# Designing a minibinder for a Chlorobiaceae nucleotidyltransferase

The surface covered by this binder combines helices, strands and loops, with acidic side chains lying beside hydrophobic patches. It belongs to a polymerase beta nucleotidyltransferase domain-containing protein from Chlorobiaceae.

Target sequence: MHAKDSKNGEIKRLRQYLENRSDVSFAMVFGSFARGKERKGSDLDVAIFFLEDVVPQGFDVLVFEQELSDVAEREVDLVILNSAGIFLRHQIQKCHQMLVLHSKLAYERYRERTMQDYDEYRYLNPEKSYA

Starting binder, a helical protein of 83 residues: SAERLLALARKYYRKMKRAARLLAEEKASGDRSEAYVAYLLNKVERFFDKMKDALESVESYPDEAERIYRAARRLLERVRAAQ

Structure prediction before any mutation:
């Protein structure tokens, strides 16, 4: 909510920037910032789900990450949710702070798919499952 | 430019090394968190991939790009072998 953003100017600047982007379907902060345990040198972990036909690839991901870092005035570690692995998606879903939610439907479909994929992963890999 | 791309690759390699050190420390902890181990392992792999993406765009510095890639590749292999 707005009151918590006053403690983290990085998150406020990033939210304002991403709210104005039409290629972003939803975006989240995860990692230490989402847990409220960030330190002075911590990267800001940002996960973005793009509209399917405009997902950045390769070097374009690095360019966009640098833009986000400049906006946030802190190093950003960008994850593209459209292609992220099952385990990482699950970890992000367990603990995150929503930045932008342009499509609630897209997010709910993503959430359901992530839960289903993780359940399937555990079934096929019982020795590698985590709680 | 080529200089900026190499600087990006060096940055991601530094971040990769830091994540690998934190991973080794957490695994050696008497009270390790498996979720944090998995998070750090994922960071090591993500930074390797980003370093590689930066290097794939570098045409002007093949010797340095190769050295960075080889060092990062060896680190990734050590990290994976320790799992």

All structures and effects on binding here are computed judgments of a modelled interface, not measurements. Each step modifies the current lead, the best design so far. Residues belong to the binder unless marked as the target's.

## Step 1

Problem: What does p.Ala38Ile + p.Lys50Leu do in helix 2?

Solution: It is predicted to diminish binding greatly. No reliable pose emerges. Ala38 originally touches target Phe87, while Lys50 pairs with target Glu65 and Asp77 and hydrogen-bonds to the target's Leu78 backbone. Leucine cannot supply those polar interactions, though either substitution could be responsible.

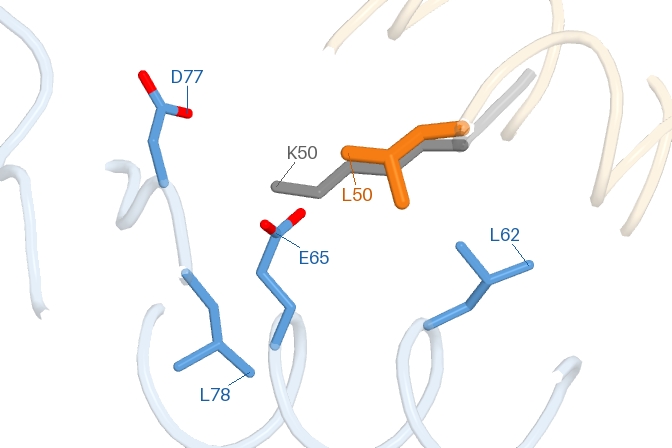
p.Lys50Leu near target Leu62, Glu65, Asp77 and Leu78, with the old side chain gray, the new orange and the target blue. Each close-up shows one of several predicted models, with close polar atoms joined by dashes; the discussion ignores those that don't recur across predictions.

## Step 2

Problem: How does p.Ala35Leu + p.Lys50Gln fare in helix 2?

Solution: Computed binding goes down sharply. Leu35 rests against target Gln91, replacing a backbone hydrogen bond. Neutral Gln50 only grazes target Leu62 and Glu65, suggesting that polarity alone cannot replace lysine's charge and reach.

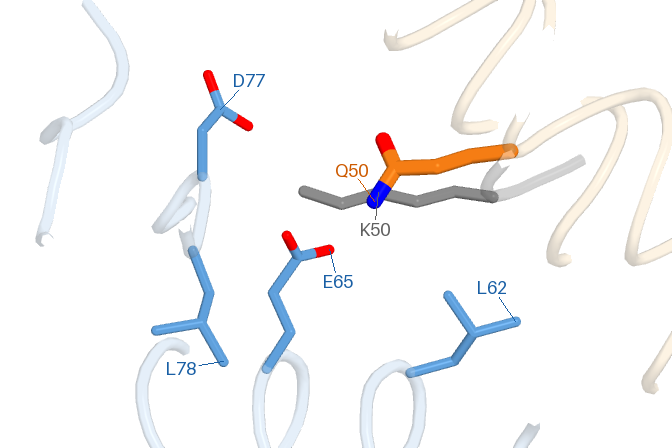
p.Lys50Gln near target Leu62, Glu65, Asp77 and Leu78.

## Step 3

Problem: What follows from p.Leu23Arg in helix 1?

Solution: It is predicted to boost binding and becomes the current lead. Neither side chain holds a target contact, so the effect appears indirect, perhaps through added positive charge. Elsewhere, Tyr39 gains packing with target Leu88 but loses its hydrogen bond to target Asp45.

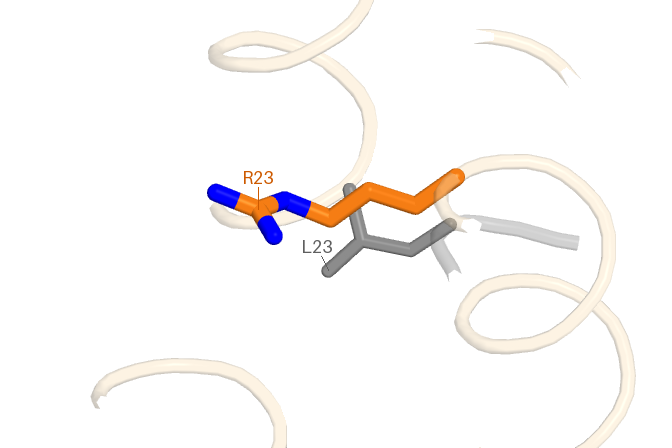
p.Leu23Arg, with no target residue close enough to draw.

## Step 4

Problem: What is the effect of p.Lys11Arg in helix 1?

Solution: It is predicted to be very damaging. Arginine keeps the salt bridge to target Glu75 and adds another to target Glu65, but loses lysine's hydrogen bond to target Gln66. Packing shifts around target Phe59, so the bulkier tip may disturb the helix's seating.

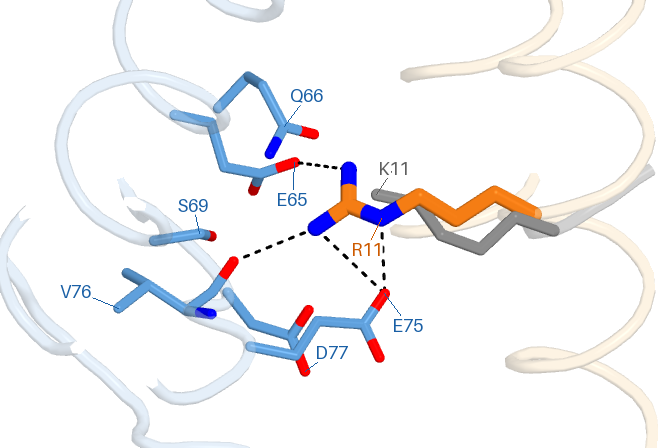
p.Lys11Arg near target Glu65, Gln66 and Glu75.

## Step 5

Problem: How does helix 1 respond to p.Lys11Tyr + p.Arg18Met?

Solution: Computed binding goes down steeply. Tyr11 lies against target Glu75 without a salt bridge, and Met18 loses arginine's faint contact with target Gly41. Removing positive charge beside an acidic surface is a plausible cause.

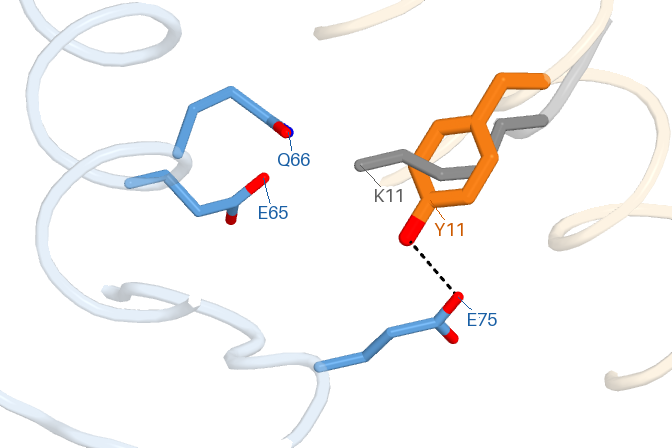
p.Lys11Tyr near target Glu65, Gln66 and Glu75.

## Step 6

Problem: What comes of p.Lys15Phe + p.Arg18Gln in helix 1?

Solution: The pair is predicted to diminish binding severely. Lys15 forms salt bridges with target Asp43, Glu75 and Asp77; phenylalanine merely leans on the first two, probably a poor trade. Gln18, like arginine, just brushes target Gly41.

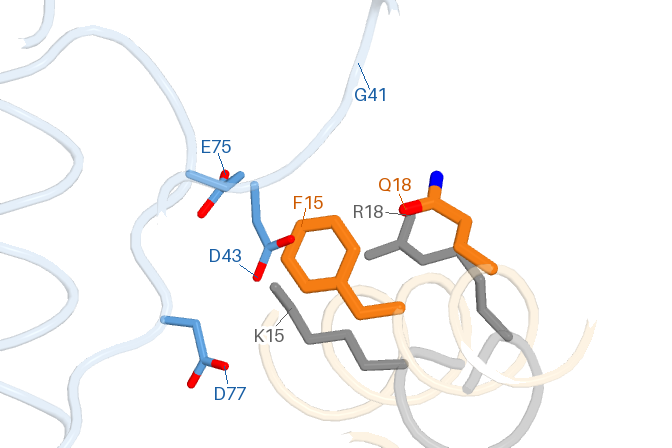
p.Lys15Phe + p.Arg18Gln near target Gly41, Asp43, Glu75 and Asp77.

## Step 7

Problem: What does p.Lys43His + p.Phe47Tyr do in helix 2?

Solution: Computed binding goes down. Tyr47 adds a hydrogen bond to target Asp77, but His43 exchanges the salt bridge with target Asp45 for packing on target Leu88. Lys15 also loses target Asp77. The lost charge pairs may outweigh the gains.

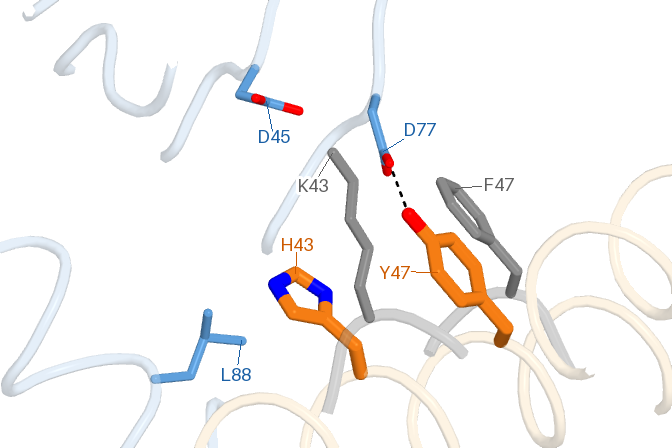
p.Lys43His + p.Phe47Tyr near target Asp45, Asp77 and Leu88.

## Step 8

Problem: How does p.Ala54Glu fare in helix 2?

Solution: It is predicted to be highly damaging. Alanine skims target Leu62, whereas glutamate finds no lasting partner and the binder docks differently. A larger, charged side chain probably fits poorly beside this hydrophobic patch.

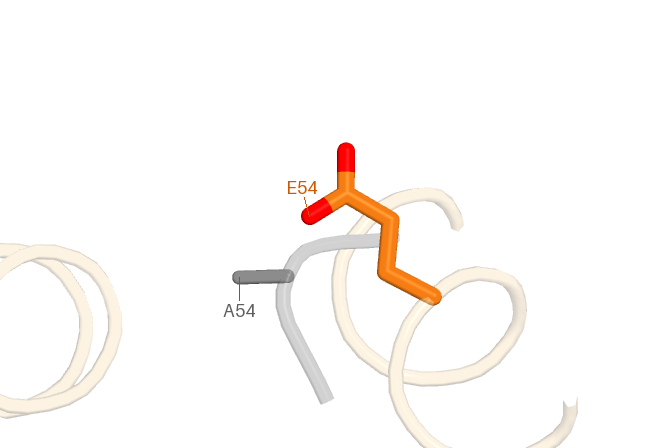
p.Ala54Glu, with the old binder overlaid on the new pose and no target residue close enough to draw.

## Step 9

Problem: What follows from p.Asp53Leu + p.Glu64Gln, in helices 2 and 3?

Solution: Computed binding goes up, and both substitutions enter the current lead. Leu53 keeps aspartate's contacts with target Gly58 and Leu62, nonpolar partners that should suit it better. Position 64 stays off the interface but also sheds a negative charge, so either change could help.

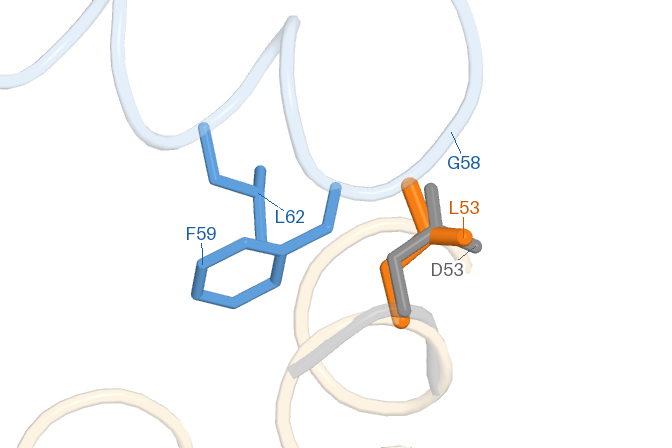
p.Asp53Leu near target Gly58, Phe59 and Leu62.

## Step 10

Problem: What is the effect of p.Tyr12Lys in helix 1?

Solution: It is predicted to diminish binding. Tyrosine lies across target Leu62 and Glu65 and hydrogen-bonds to the latter. Lysine offers only a salt bridge to that glutamate, apparently too little to replace the ring's packing.

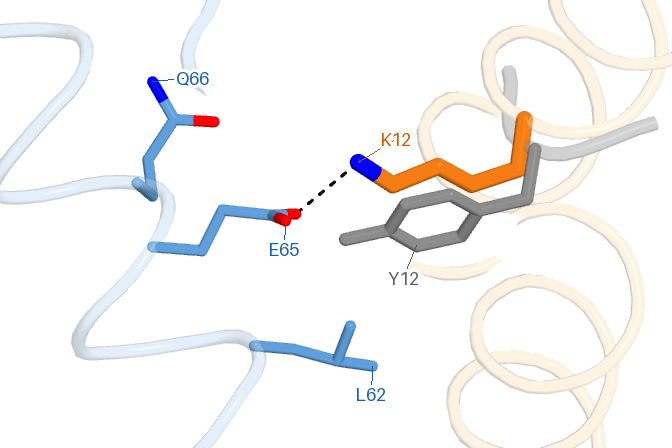
p.Tyr12Lys near target Leu62, Glu65 and Gln66.

## Step 11

Problem: How does helix 2 respond to p.Glu34Gln + p.Phe47Met?

Solution: The pair is predicted to be tolerated, without displacing the current lead. Gln34 still touches target Tyr130 and Met47 target Asp77, suggesting that neither the charge nor the ring is essential.

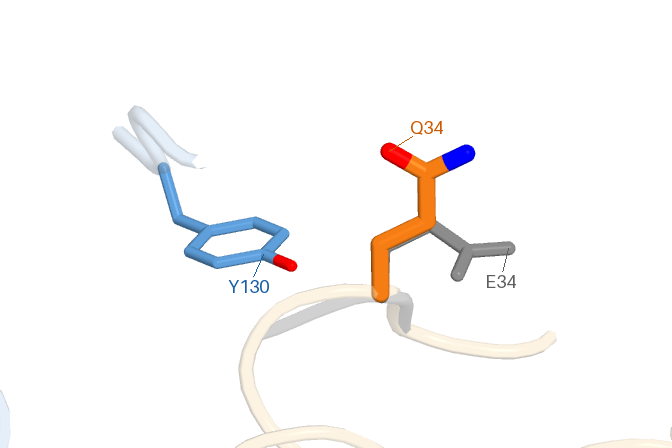
p.Glu34Gln beside target Tyr130.

## Step 12

Problem: What comes of p.Ser57Gln + p.Tyr61Asp, in helix 2 and the following loop?

Solution: The pair is predicted to be advantageous and joins the current lead. The longer Gln57 settles against target Phe59, which serine hardly reaches. Position 61 has no steady target contact before or after, and the individual contributions are unresolved.

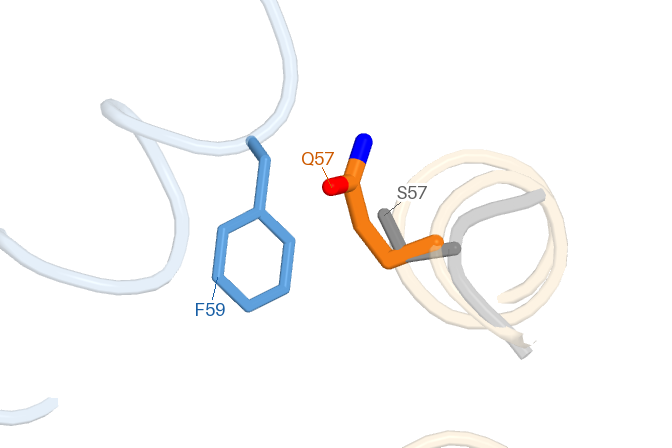
p.Ser57Gln beside target Phe59.

## Step 13

Problem: What does p.Arg46Ile + p.Lys50Ile do in helix 2?

Solution: Computed binding goes down drastically, leaving no dependable pose. In the current lead, Arg46 lies along target Val79 and Leu88, and Lys50 engages target Glu65 and Leu78. Short, branched isoleucines probably lack the necessary reach and charge.

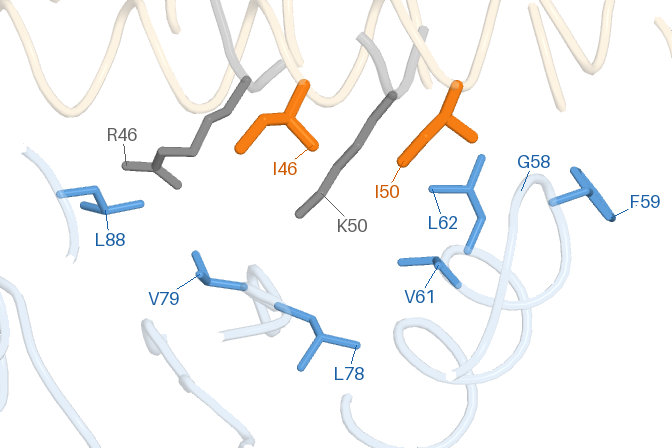
p.Arg46Ile + p.Lys50Ile, overlaid on the earlier pose near target Leu62, Leu78, Val79 and Leu88.

## Step 14

Problem: How does p.Leu8Pro + p.Lys50Tyr fare, in helices 1 and 2?

Solution: It is predicted to be severely damaging, and the pose is uncertain. Proline replaces a leucine nestled against target Phe59 and Leu62 and may kink the helix. Tyrosine cannot reproduce Lys50's salt bridge. Either could suffice.

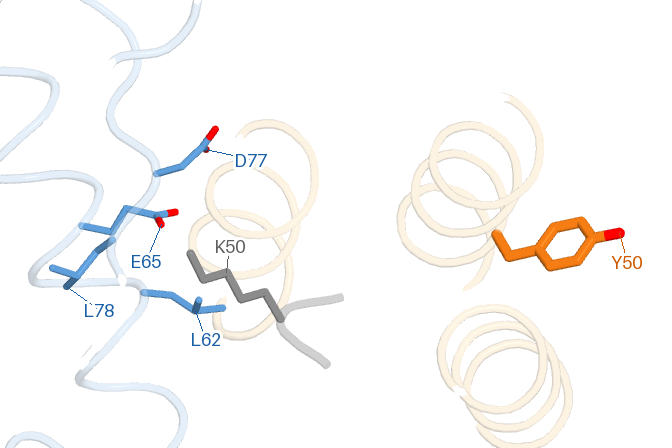
p.Lys50Tyr, overlaid on the earlier pose near target Leu62, Glu65, Asp77 and Leu78.

## Step 15

Problem: What follows from p.Gln57Ser + p.Ala65Val, in helices 2 and 3?

Solution: Computed binding holds about level, and the current lead stays. Serine now also contacts target Phe59, while position 65 remains off the interface. This cautions against crediting Gln57 alone for step 12.

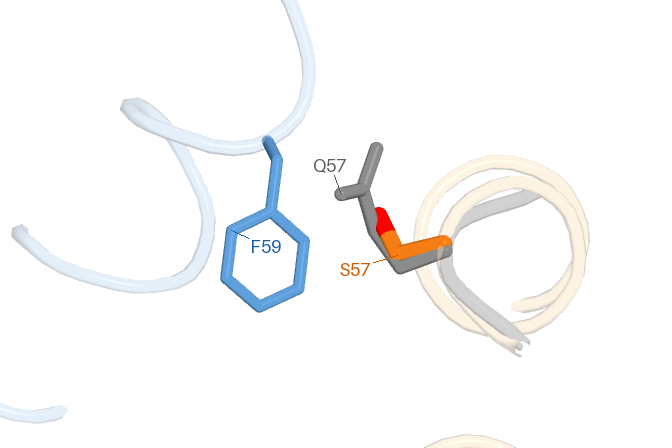
p.Gln57Ser beside target Phe59.

## Step 16

Problem: What is the effect of p.Lys43Asn + p.Ala54Glu in helix 2?

Solution: It is predicted to diminish binding greatly. No trustworthy pose results. Asparagine cannot form Lys43's salt bridge with target Asp45, but Glu54, harmful alone in step 8, may be explanation enough.

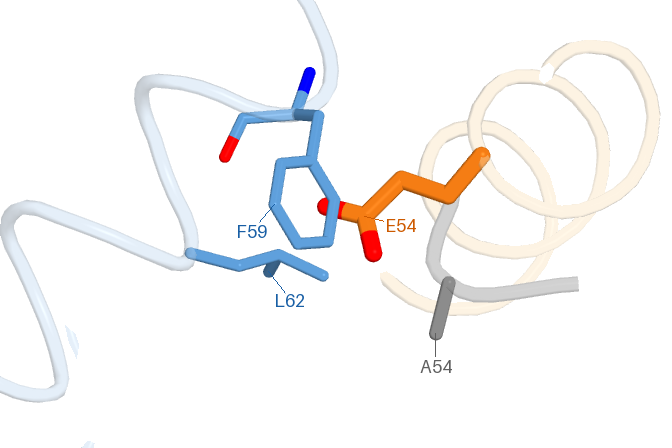
p.Ala54Glu, overlaid on the earlier pose near target Phe59 and Leu62.

## Step 17

Problem: How does helix 2 respond to p.Ala38Leu?

Solution: It is predicted to be tolerated but is not kept. Like alanine, leucine meets target Phe87 and Tyr130, while Tyr39 and Asn42 lose target Phe87. The extra bulk seems to redistribute packing without improving it.

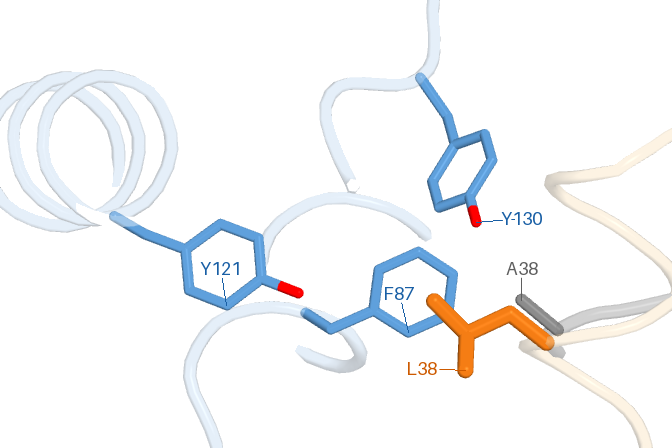
p.Ala38Leu near target Phe87, Tyr121 and Tyr130.

## Step 18

Problem: What comes of p.Arg18Lys + p.Glu34Tyr, in helices 1 and 2?

Solution: Computed binding goes down heavily, with no credible pose. In the current lead, Arg18 only grazes target Asp43, and Glu34 touches target Tyr130. These modest contacts do not explain so large a loss.

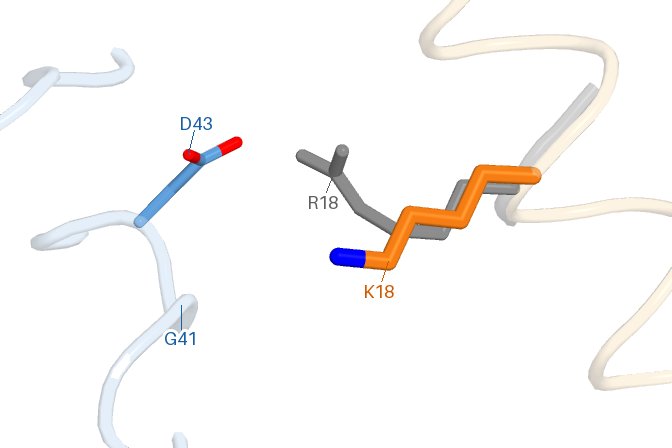
p.Arg18Lys near target Gly41 and Asp43.

## Step 19

Problem: What does p.Lys11Arg + p.Leu53Phe do, in helices 1 and 2?

Solution: The pair is predicted to be strongly damaging. Arg11 keeps the salt bridge to target Glu75 and hydrogen-bonds to target Gln66, while Phe53 retains target Gly58 and Leu62. Leu8, however, loses target Phe59. Step 4 makes arginine the likelier cause.

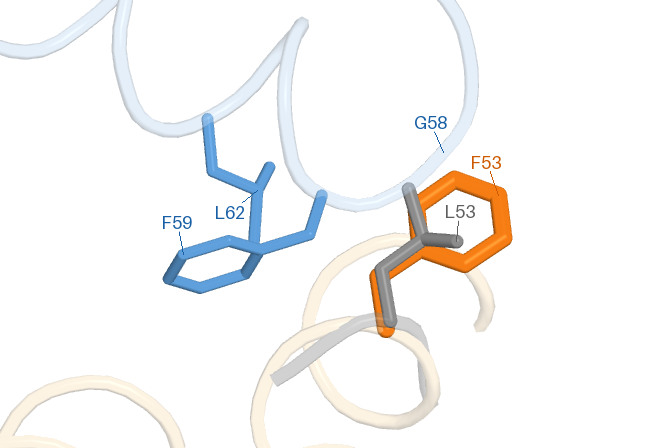
p.Leu53Phe near target Gly58, Phe59 and Leu62.

## The final design

The best design comes from step 12 and carries p.Leu23Arg + p.Asp53Leu + p.Ser57Gln + p.Tyr61Asp + p.Glu64Gln. Its interface is modelled with confidence, and its predicted binding is far better than the starting binder's.

Final sequence: SAERLLALARKYYRKMKRAARLRAEEKASGDRSEAYVAYLLNKVERFFDKMKLALEQVESDPDQAERIYRAARRLLERVRAAQ

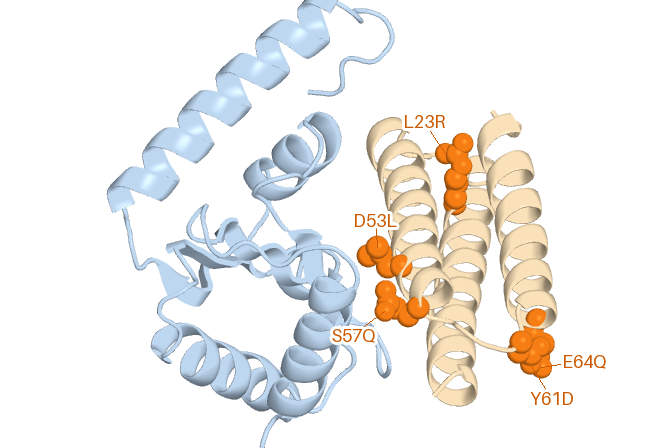
The final complex, with the target pale blue, the binder pale orange and side chains that differ from the start as orange spheres.

## What this target wants

The predictions favor lysines facing the target's acids: Lys11 at target Glu75, Lys15 at target Asp43, Glu75 and Asp77, Lys43 at target Asp45, and Lys50 at target Glu65 and the target's Leu78 backbone. Every variant replacing one fares worse, although only position 11 is tested alone.

They also favor nonpolar packing over target Gly58, Phe59 and Leu62, supplied by Leu5, Leu8, Tyr12 and Leu53, with small Ala54 alongside. Ala38, Tyr39, Asn42 and Arg46 cover the patch around target Phe87 and Leu88. There is some latitude at positions 34, 38, 47 and 57.

The modelled results argue against arginine at 11, lysine at 12 and glutamate at 54, and against giving up the interface lysines for uncharged side chains.